# Shaping a minibinder against KaiB 1

The site on KaiB 1 from Bacteroidota poses a problem of mixed chemistry. Its loops carry hydrophobic side chains alongside small polar ones, while neighbouring helices present both positive and negative charges. A binder has to cover the oily parts without stranding polar groups away from water.

The target sequence is: MTNEEPGEVEKNGQEEVEFVLRLYVIGASSNSVRAITNLKDICETYIKGRYSLDIIDVYQQKEIAEAQQLIALPLLIKTFPLPERRLIGDMSDKDRVLRGLGIIV

The starting binder, with 69 residues and three helices, is: MTLLERVERQYDEIKSFVDKNPSDEAIAAFGNAVMSANIGDPINFDAEQVRDALRDQEKLIDILREAAQ

The two are predicted to dock like this:
Amino acid sequence: MTNEEPGEVEKNGQEEVEFVLRLYVIGASSNSVRAITNLKDICETYIKGRYSLDIIDVYQQKEIAEAQQLIALPLLIKTFPLPERRLIGDMSDKDRVLRGLGIIV
Amino acid sequence: MTLLERVERQYDEIKSFVDKNPSDEAIAAFGNAVMSANIGDPINFDAEQVRDALRDQEKLIDILREAAQ
């Protein structure tokens, strides 16, 4: 019934997404640029291939400030795994970020 | 209290302090204390990061004011 095709096995680049992350920033401010750089470095160092990161610039989606009640930026939200965790700042304290995200090294 | 009012109060409180030209250590301590209290989570900025946060808050206030019109 099923043909065995010697085809390519198409792999999605995210086989095991364990962490779902969203980073809210505001333009290209120094804190915003640092948060993006630091968070990407942390994720690639400790959870490479196991995360989904969405970076949202409030200047590009102004309605999100009210919808997410953004009082301070940059804001990192981990929506998965539960519980939801929120971290404010430029993510420069790697140990704080790892603990906040629940990443075991 | 509206989000705009909360951000404006936070900004004004820190800006008024920073405008008195205190030491960098005092700027960091005061800015961290105000933001941590409003957010409910510790912030550990240095003085330059506090100044950057004020600029970010100005941008956020502009966005929120525009939406309120």

All structures and binding effects described here come from computation, and none has been measured. Each variant is built on the best design so far and compared with it.

## 1. What does A67L do near the end of helix 3?

The binder's A67 has no steady contact with the target. With leucine there, the modelled interface improves. L67 lies against target K62, E63 and E66, and binder L60 gains contact with target L73. Charged side chains have hydrocarbon stems, and leucine probably reaches stems that alanine is too short to cover. A67L is carried forward.

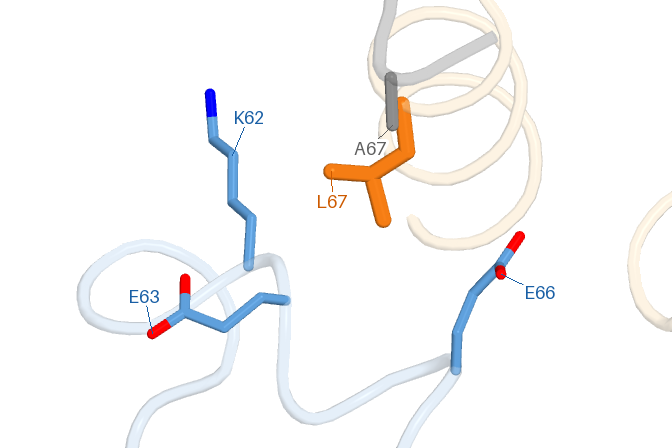
A67L beside target K62, E63 and E66, with the old side chain gray, the new one orange and target residues blue. Here and below, any dashes link polar atoms that lie close in one sampled model; a bond that most other predictions lack is treated as absent in the text.

## 2. How does A53K+E66M fare?

In helix 3, binder A53 grazes target N31, and binder E66 forms a salt bridge with target K62. This variant underperforms badly in silico. The binder adopts a different pose, with K53 brushing target A28, S29 and S30, and M66 just reaching target K40. Losing the bridge or crowding the area around position 53 could each be responsible. Neither edit is kept.

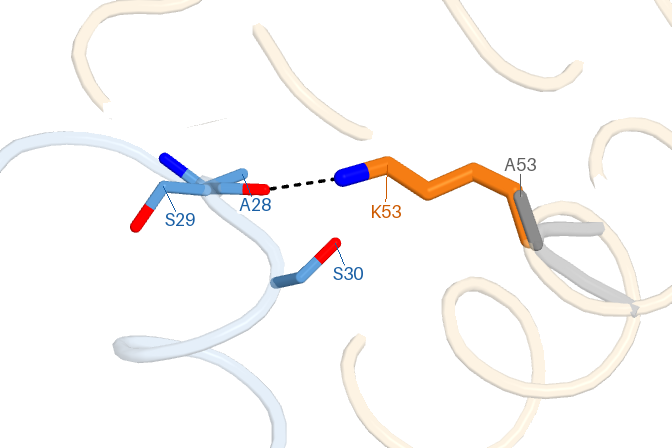
A53K near target A28, S29 and S30, with the old binder laid onto the new pose.

## 3. What happens when D56Y trades an acid for a ring?

Binder D56, in helix 3, touches target I26 and hydrogen-bonds to target S29 and N31. The modelled interface deteriorates with tyrosine, so aspartate stays. In an altered pose, Y56 meets target N31, P74, I88 and G89 and bonds to the backbone of target D90. The ring probably cannot fit the small polar niche that aspartate occupies.

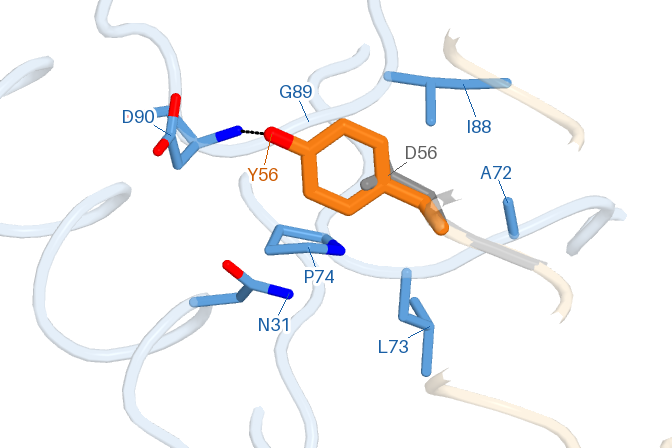
D56Y among target N31, P74, I88, G89 and D90, with the old binder laid onto the new pose.

## 4. What comes of R6F+E66H+L67F?

Binder R6 in helix 1 rests on target I71. In helix 3, binder E66 pairs with target K62, and L67 covers target K62, E63 and E66. The variant underperforms by a wide margin in silico and is dropped. No reliable pose emerges, so there are no new contacts to interpret. Added bulk and the loss of an acidic partner for target K62 are both plausible causes.

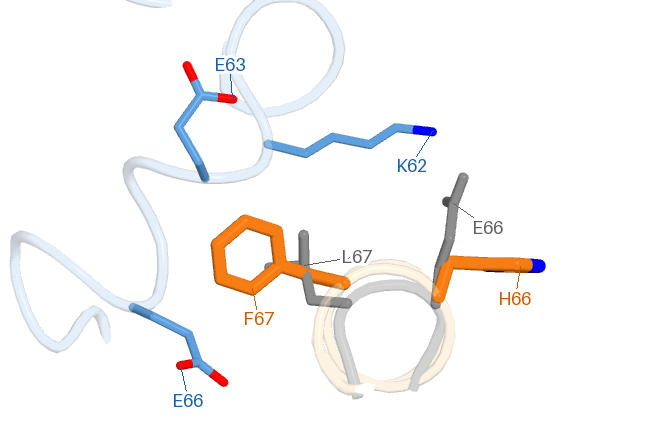
L67F and E66H near target K62, E63 and E66, with the variant laid onto the earlier design's pose.

## 5. How does the charge reversal R6E play out?

The binder's R6 leans on target I71 from helix 1. Glutamate leaves the modelled interface about as good as before. E6 touches the same isoleucine, suggesting that this contact uses the side chain's carbon stem and depends little on the charge at its tip. R6 is retained.

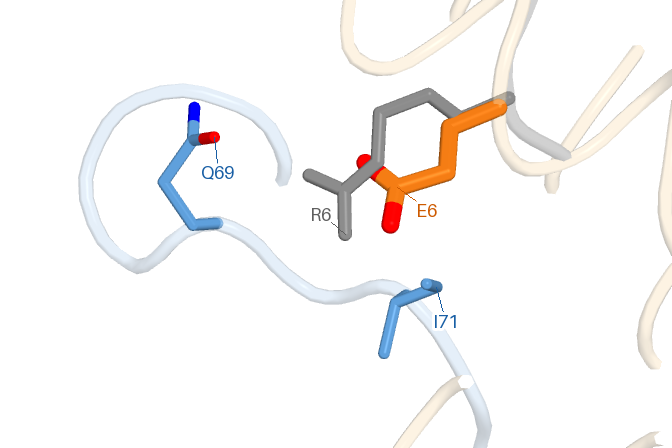
R6E beside target Q69 and I71.

## 6. What does L3M change in helix 1?

Binder L3 nestles against target E66, Q69, L70 and I71. Methionine underperforms it in silico and is not adopted. M3 keeps those neighbours and adds target A65, while binder L60 picks up target I71, so the contacts do not explain the result. One possibility is that the more flexible methionine costs more to hold in place.

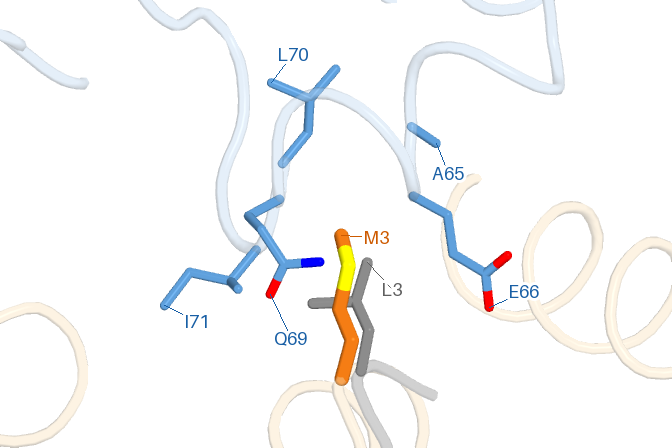
L3M against target A65, E66, Q69, L70 and I71.

## 7. Where does Q49T+K59F lead?

Along helix 3, binder Q49 hydrogen-bonds to target D90 and S92, and binder K59 lies against target I26 and Y59. Together the edits make the modelled interface deteriorate. T49 only skims target N31, and F59 keeps target I26 but loses Y59. Threonine is probably too short for glutamine's bonds, though either edit could carry the cost. Both are set aside.

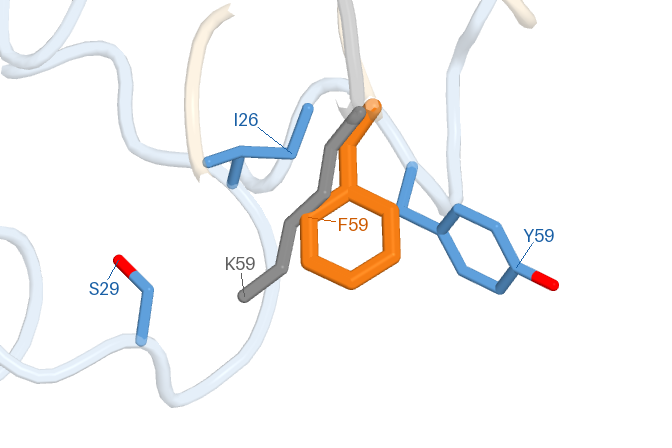
K59F near target I26, S29 and Y59.

## 8. How does L67Y compare?

Binder L67 covers target K62, E63 and E66 from the end of helix 3. Tyrosine underperforms in silico, and leucine remains. Y67 touches the same residues, but a salt bridge elsewhere, between binder D41 and target R96, disappears. The larger ring may nudge the binder enough to disturb other parts of the interface.

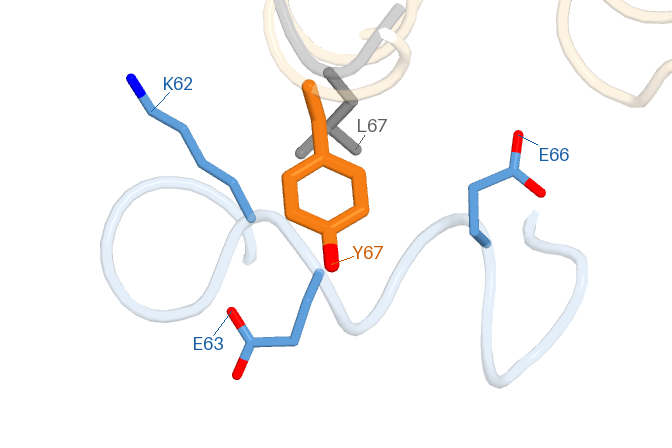
L67Y against target K62, E63 and E66.

## 9. What is the effect of D41Q+I63V?

The binder's loop residue D41 forms a salt bridge with target R96, while I63 in helix 3 contacts target I26, V58, Y59 and K62. In silico, the pair outperforms the best design so far.

Q41 gives up the bridge and lightly brushes target R86 and I88, and V63 lets go of target I26. Elsewhere, binder I39 gains target A72, binder F45 gains target I88, and binder D56 settles against target N31. The edits may let neighbouring residues seat better, although neither can be credited alone. Both are carried forward.

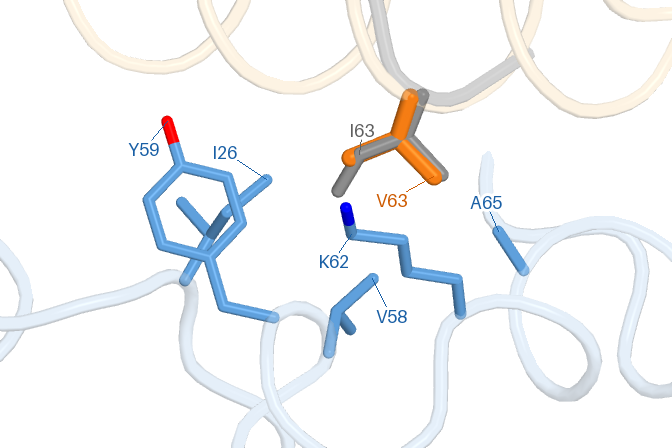
I63V among target I26, V58, Y59, K62 and A65.

## 10. What does lengthening an acid with D62E do?

Binder D62, in helix 3, has no consistent partner on the target. The variant performs about the same in silico and is not kept. E62 just reaches target Y59, and binder Q41 gains a hydrogen bond to the backbone of target R86. These additions appear too marginal to matter here.

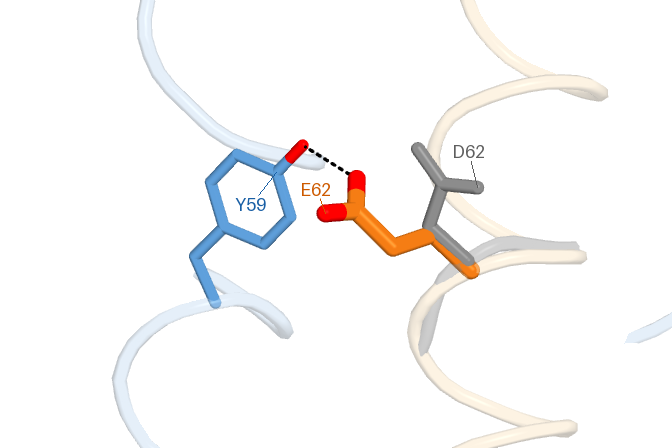
D62E beside target Y59.

## 11. How does the interface respond to T2S+I39F?

Binder T2, at the start of the chain, makes no steady target contact, while I39 in helix 2 touches target A72 and I88. The modelled interface holds roughly level. S2 remains unengaged, and F39 spreads over target L75, R86, L87 and I88. Binder Q10 and Q41 bond to the target backbone at I71 and R86 respectively, but binder L67 loses target E66. Gains and losses may cancel, and neither edit is adopted.

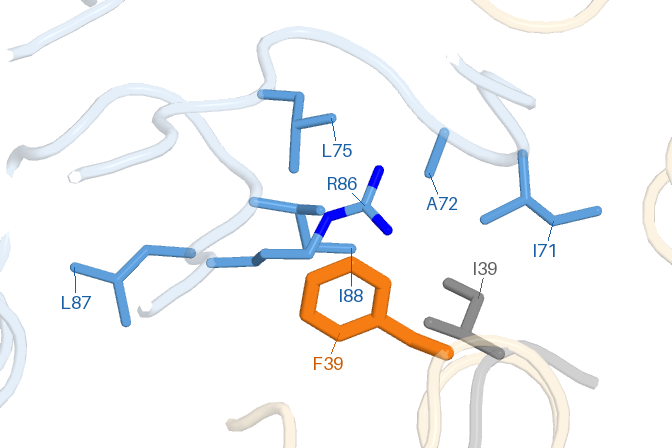
I39F among target A72, L75, R86, L87 and I88.

## 12. What follows from F45Q+D52I+D56T?

The binder's loop residue F45 covers target I88 and G89. In helix 3, D52 pairs with target R34, and D56 touches target I26 and N31 while hydrogen-bonding to S29 and N31. The modelled interface deteriorates sharply, and the edits are dropped.

Q45 has no stable contact, and I52 rests against target N31 with no salt bridge. T56 touches target L73 and keeps the bond to N31, but not to S29. Binder L60 also loses target L73. New contacts from binder Q41 and L64 apparently cannot offset removing an aromatic contact and polar pairings together.

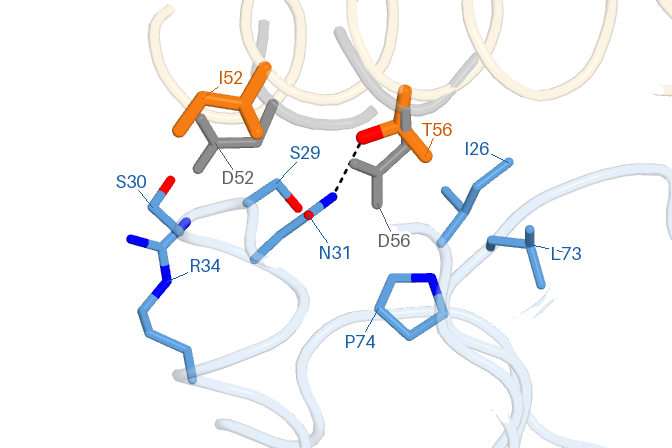
D56T and D52I near target I26, S29, N31, R34 and L73.

## 13. What does histidine do in L67H?

Binder L67 still sits against target K62, E63 and E66. The histidine variant underperforms in silico and is discarded. H67 holds only target E63, and binder D56 loses its close packing with target N31. Taken with the tyrosine result, this suggests that the patch suits an aliphatic side chain better than a ring bearing polar atoms.

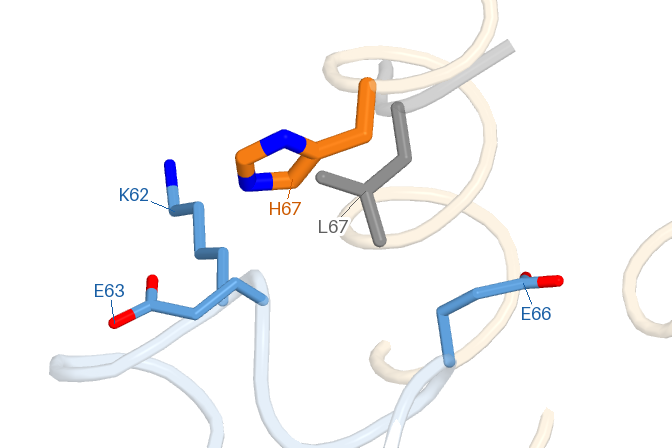
L67H beside target K62, E63 and E66.

## 14. How does V7F+F45S turn out?

Binder V7 in helix 1 touches target I71, and binder F45 lies over target I88 and G89. The variant underperforms severely in silico, and neither edit is kept. The binder cannot be placed on the target with any confidence. Phenylalanine may crowd target I71 while serine leaves target I88 uncovered, but the two effects cannot be separated.

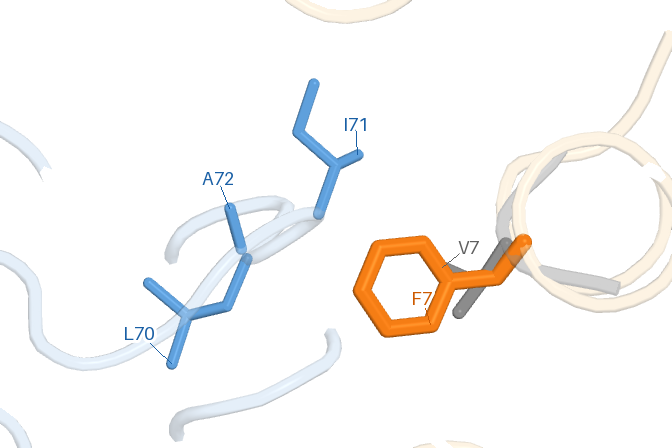
V7F near target L70, I71 and A72.

## 15. What does Q10M+K59L+D62E do?

Binder Q10 in helix 1 grazes target I71. In helix 3, K59 contacts target I26, S29 and Y59, while D62 has no steady partner. The modelled interface improves, and all three edits are carried forward.

M10 still only brushes target I71, L59 rests on target I26, and E62 both lies against target Y59 and hydrogen-bonds to it. Binder Q57 gains a bond to the backbone of target I71, binder L60 and L64 reach target I26 and A65 respectively, and binder V63 loses target V58. D62E made little difference alone, so it may need its companions: replacing the lysine could free target Y59 for the glutamate. The other edits might also help in their own right.

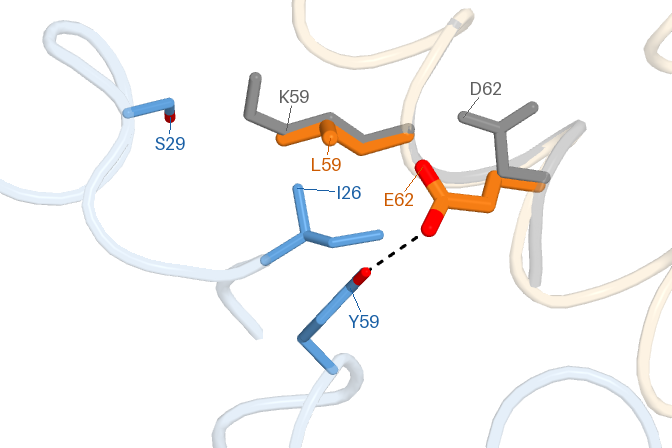
K59L and D62E beside target I26, S29 and Y59.

## 16. How do the edits in L3M+I43E add up?

Binder L3 contacts target E66, Q69, L70 and I71, while the binder's loop residue I43 skims target I88. The combination underperforms in silico and is set aside. E43 settles against target I88 and forms a salt bridge with R96, but M3 trades target I71 for A65, and binder L64 loses target E66. Since L3M also underperforms alone, methionine is the likelier culprit.

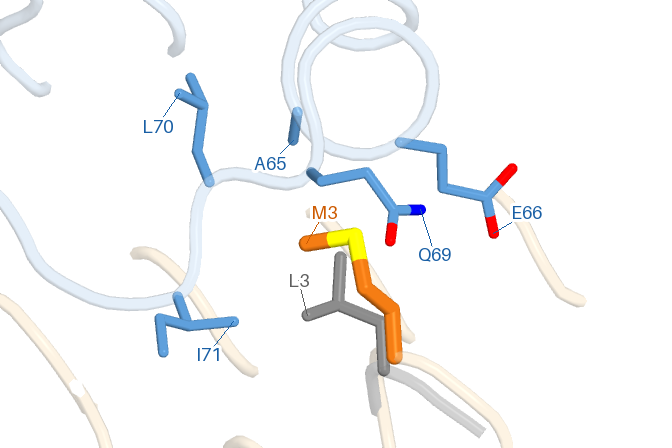
L3M near target A65, E66, Q69, L70 and I71.

## 17. What results from A33R+Q57G+E66D?

Binder A33 in helix 2 does not engage the target. In helix 3, Q57 bonds to the backbone of target I71, and binder E66 lies along target K62 in a salt bridge. Performance in silico is essentially unchanged, so the edits are not kept.

R33 and G57 make no steady contact, while D66 preserves the bridge. Binder L3 and R6 lose target I71, and binder L64 loses target E66. However, binder Y11 now bonds to the backbone of target I71, perhaps standing in for the glutamine.

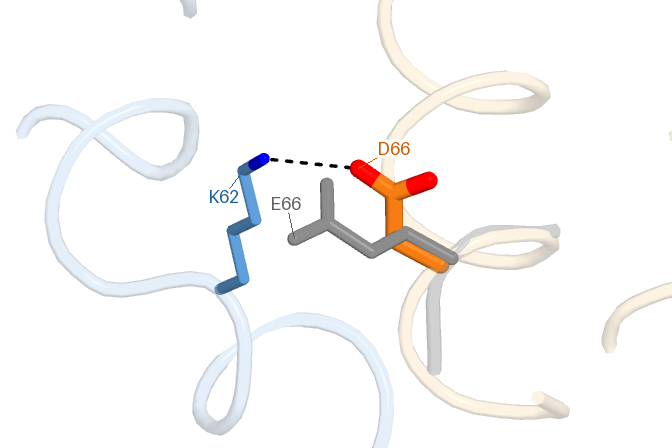
E66D beside target K62.

## 18. How does R6G+D56N+L59M perform?

Binder R6 touches target I71, binder D56 and L59 both meet target I26, and D56 also bonds to target S29 and N31. Here the modelled interface deteriorates, and the edits are dropped.

G6 loses contact, M59 keeps target I26, and N56 retains target S29 but exchanges N31 for the backbone of L73. Binder Q49 and Q57 gain hydrogen bonds, yet L60 loses target I26 and I71, and L64 loses target E66. That lost packing may outweigh the new bonds, and glycine may also loosen helix 1.

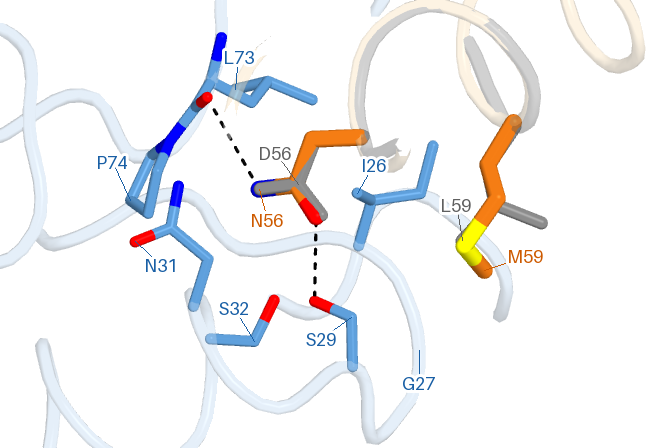
D56N and L59M near target I26, S29, N31 and L73.

## 19. What happens with F45A+Q57V?

Binder F45 covers target I88 and G89 from its loop, and Q57 in helix 3 bonds to the backbone of target I71. The variant underperforms in silico and is not adopted. A45 no longer holds the target, and V57, whose side chain cannot hydrogen-bond, merely grazes target I71. Binder L3 and L60 also lose target I71 and I26 respectively. An earlier variant tolerates losing Q57, which points tentatively to the missing phenylalanine.

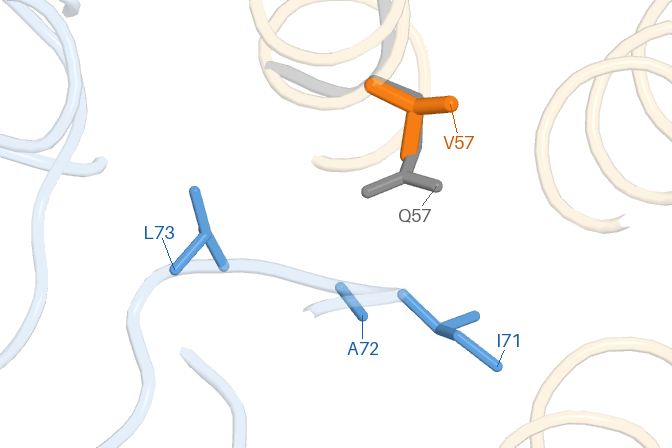
Q57V beside target I71, A72 and L73.

## What this target wants from a binder

The best design overall carries Q10M+D41Q+K59L+D62E+I63V+A67L. It far outperforms the start in silico, and its interface is predicted with confidence.

Its sequence is: MTLLERVERMYDEIKSFVDKNPSDEAIAAFGNAVMSANIGQPINFDAEQVRDALRDQELLIEVLRELAQ

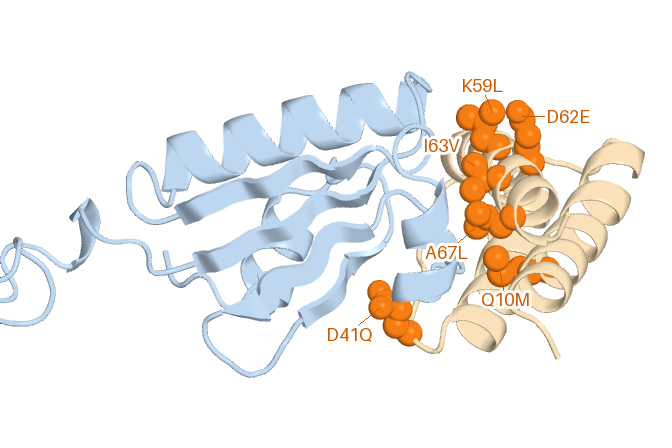
The final complex, with the target pale blue, the binder pale orange and side chains that differ from the start as orange spheres.

The predictions favor an interface carried by helix 3, with moderately sized aliphatic side chains. Binder L59 and L60 cover target I26, with L60 also reaching target I71 and L73, while binder V63, L64 and L67 line the target stretch from Y59 to E66. Position 67 gives the clearest evidence, since leucine outperforms alanine, tyrosine and histidine. In helix 1, binder L3, R6 and V7 gather around target I71, with leucine preferred to methionine at position 3 and either charge tolerated at position 6.

Among polar contacts, the predictions favor a short acid at binder position 56, facing target S29 and N31. The best design also pairs binder D52 with target R34, binder E62 with target Y59, and binder E66 with target K62, where aspartate appears to serve as well. Binder F45 over target I88 and G89 looks worth preserving: every variant that replaces it underperforms, though each has other edits too.

The models argue against tyrosine at position 56, rings at position 67, and stripping several polar pairings at once. Extra contacts alone are a poor guide to predicted binding, because a side chain that touches more of the target can leave the whole interface no better, or worse.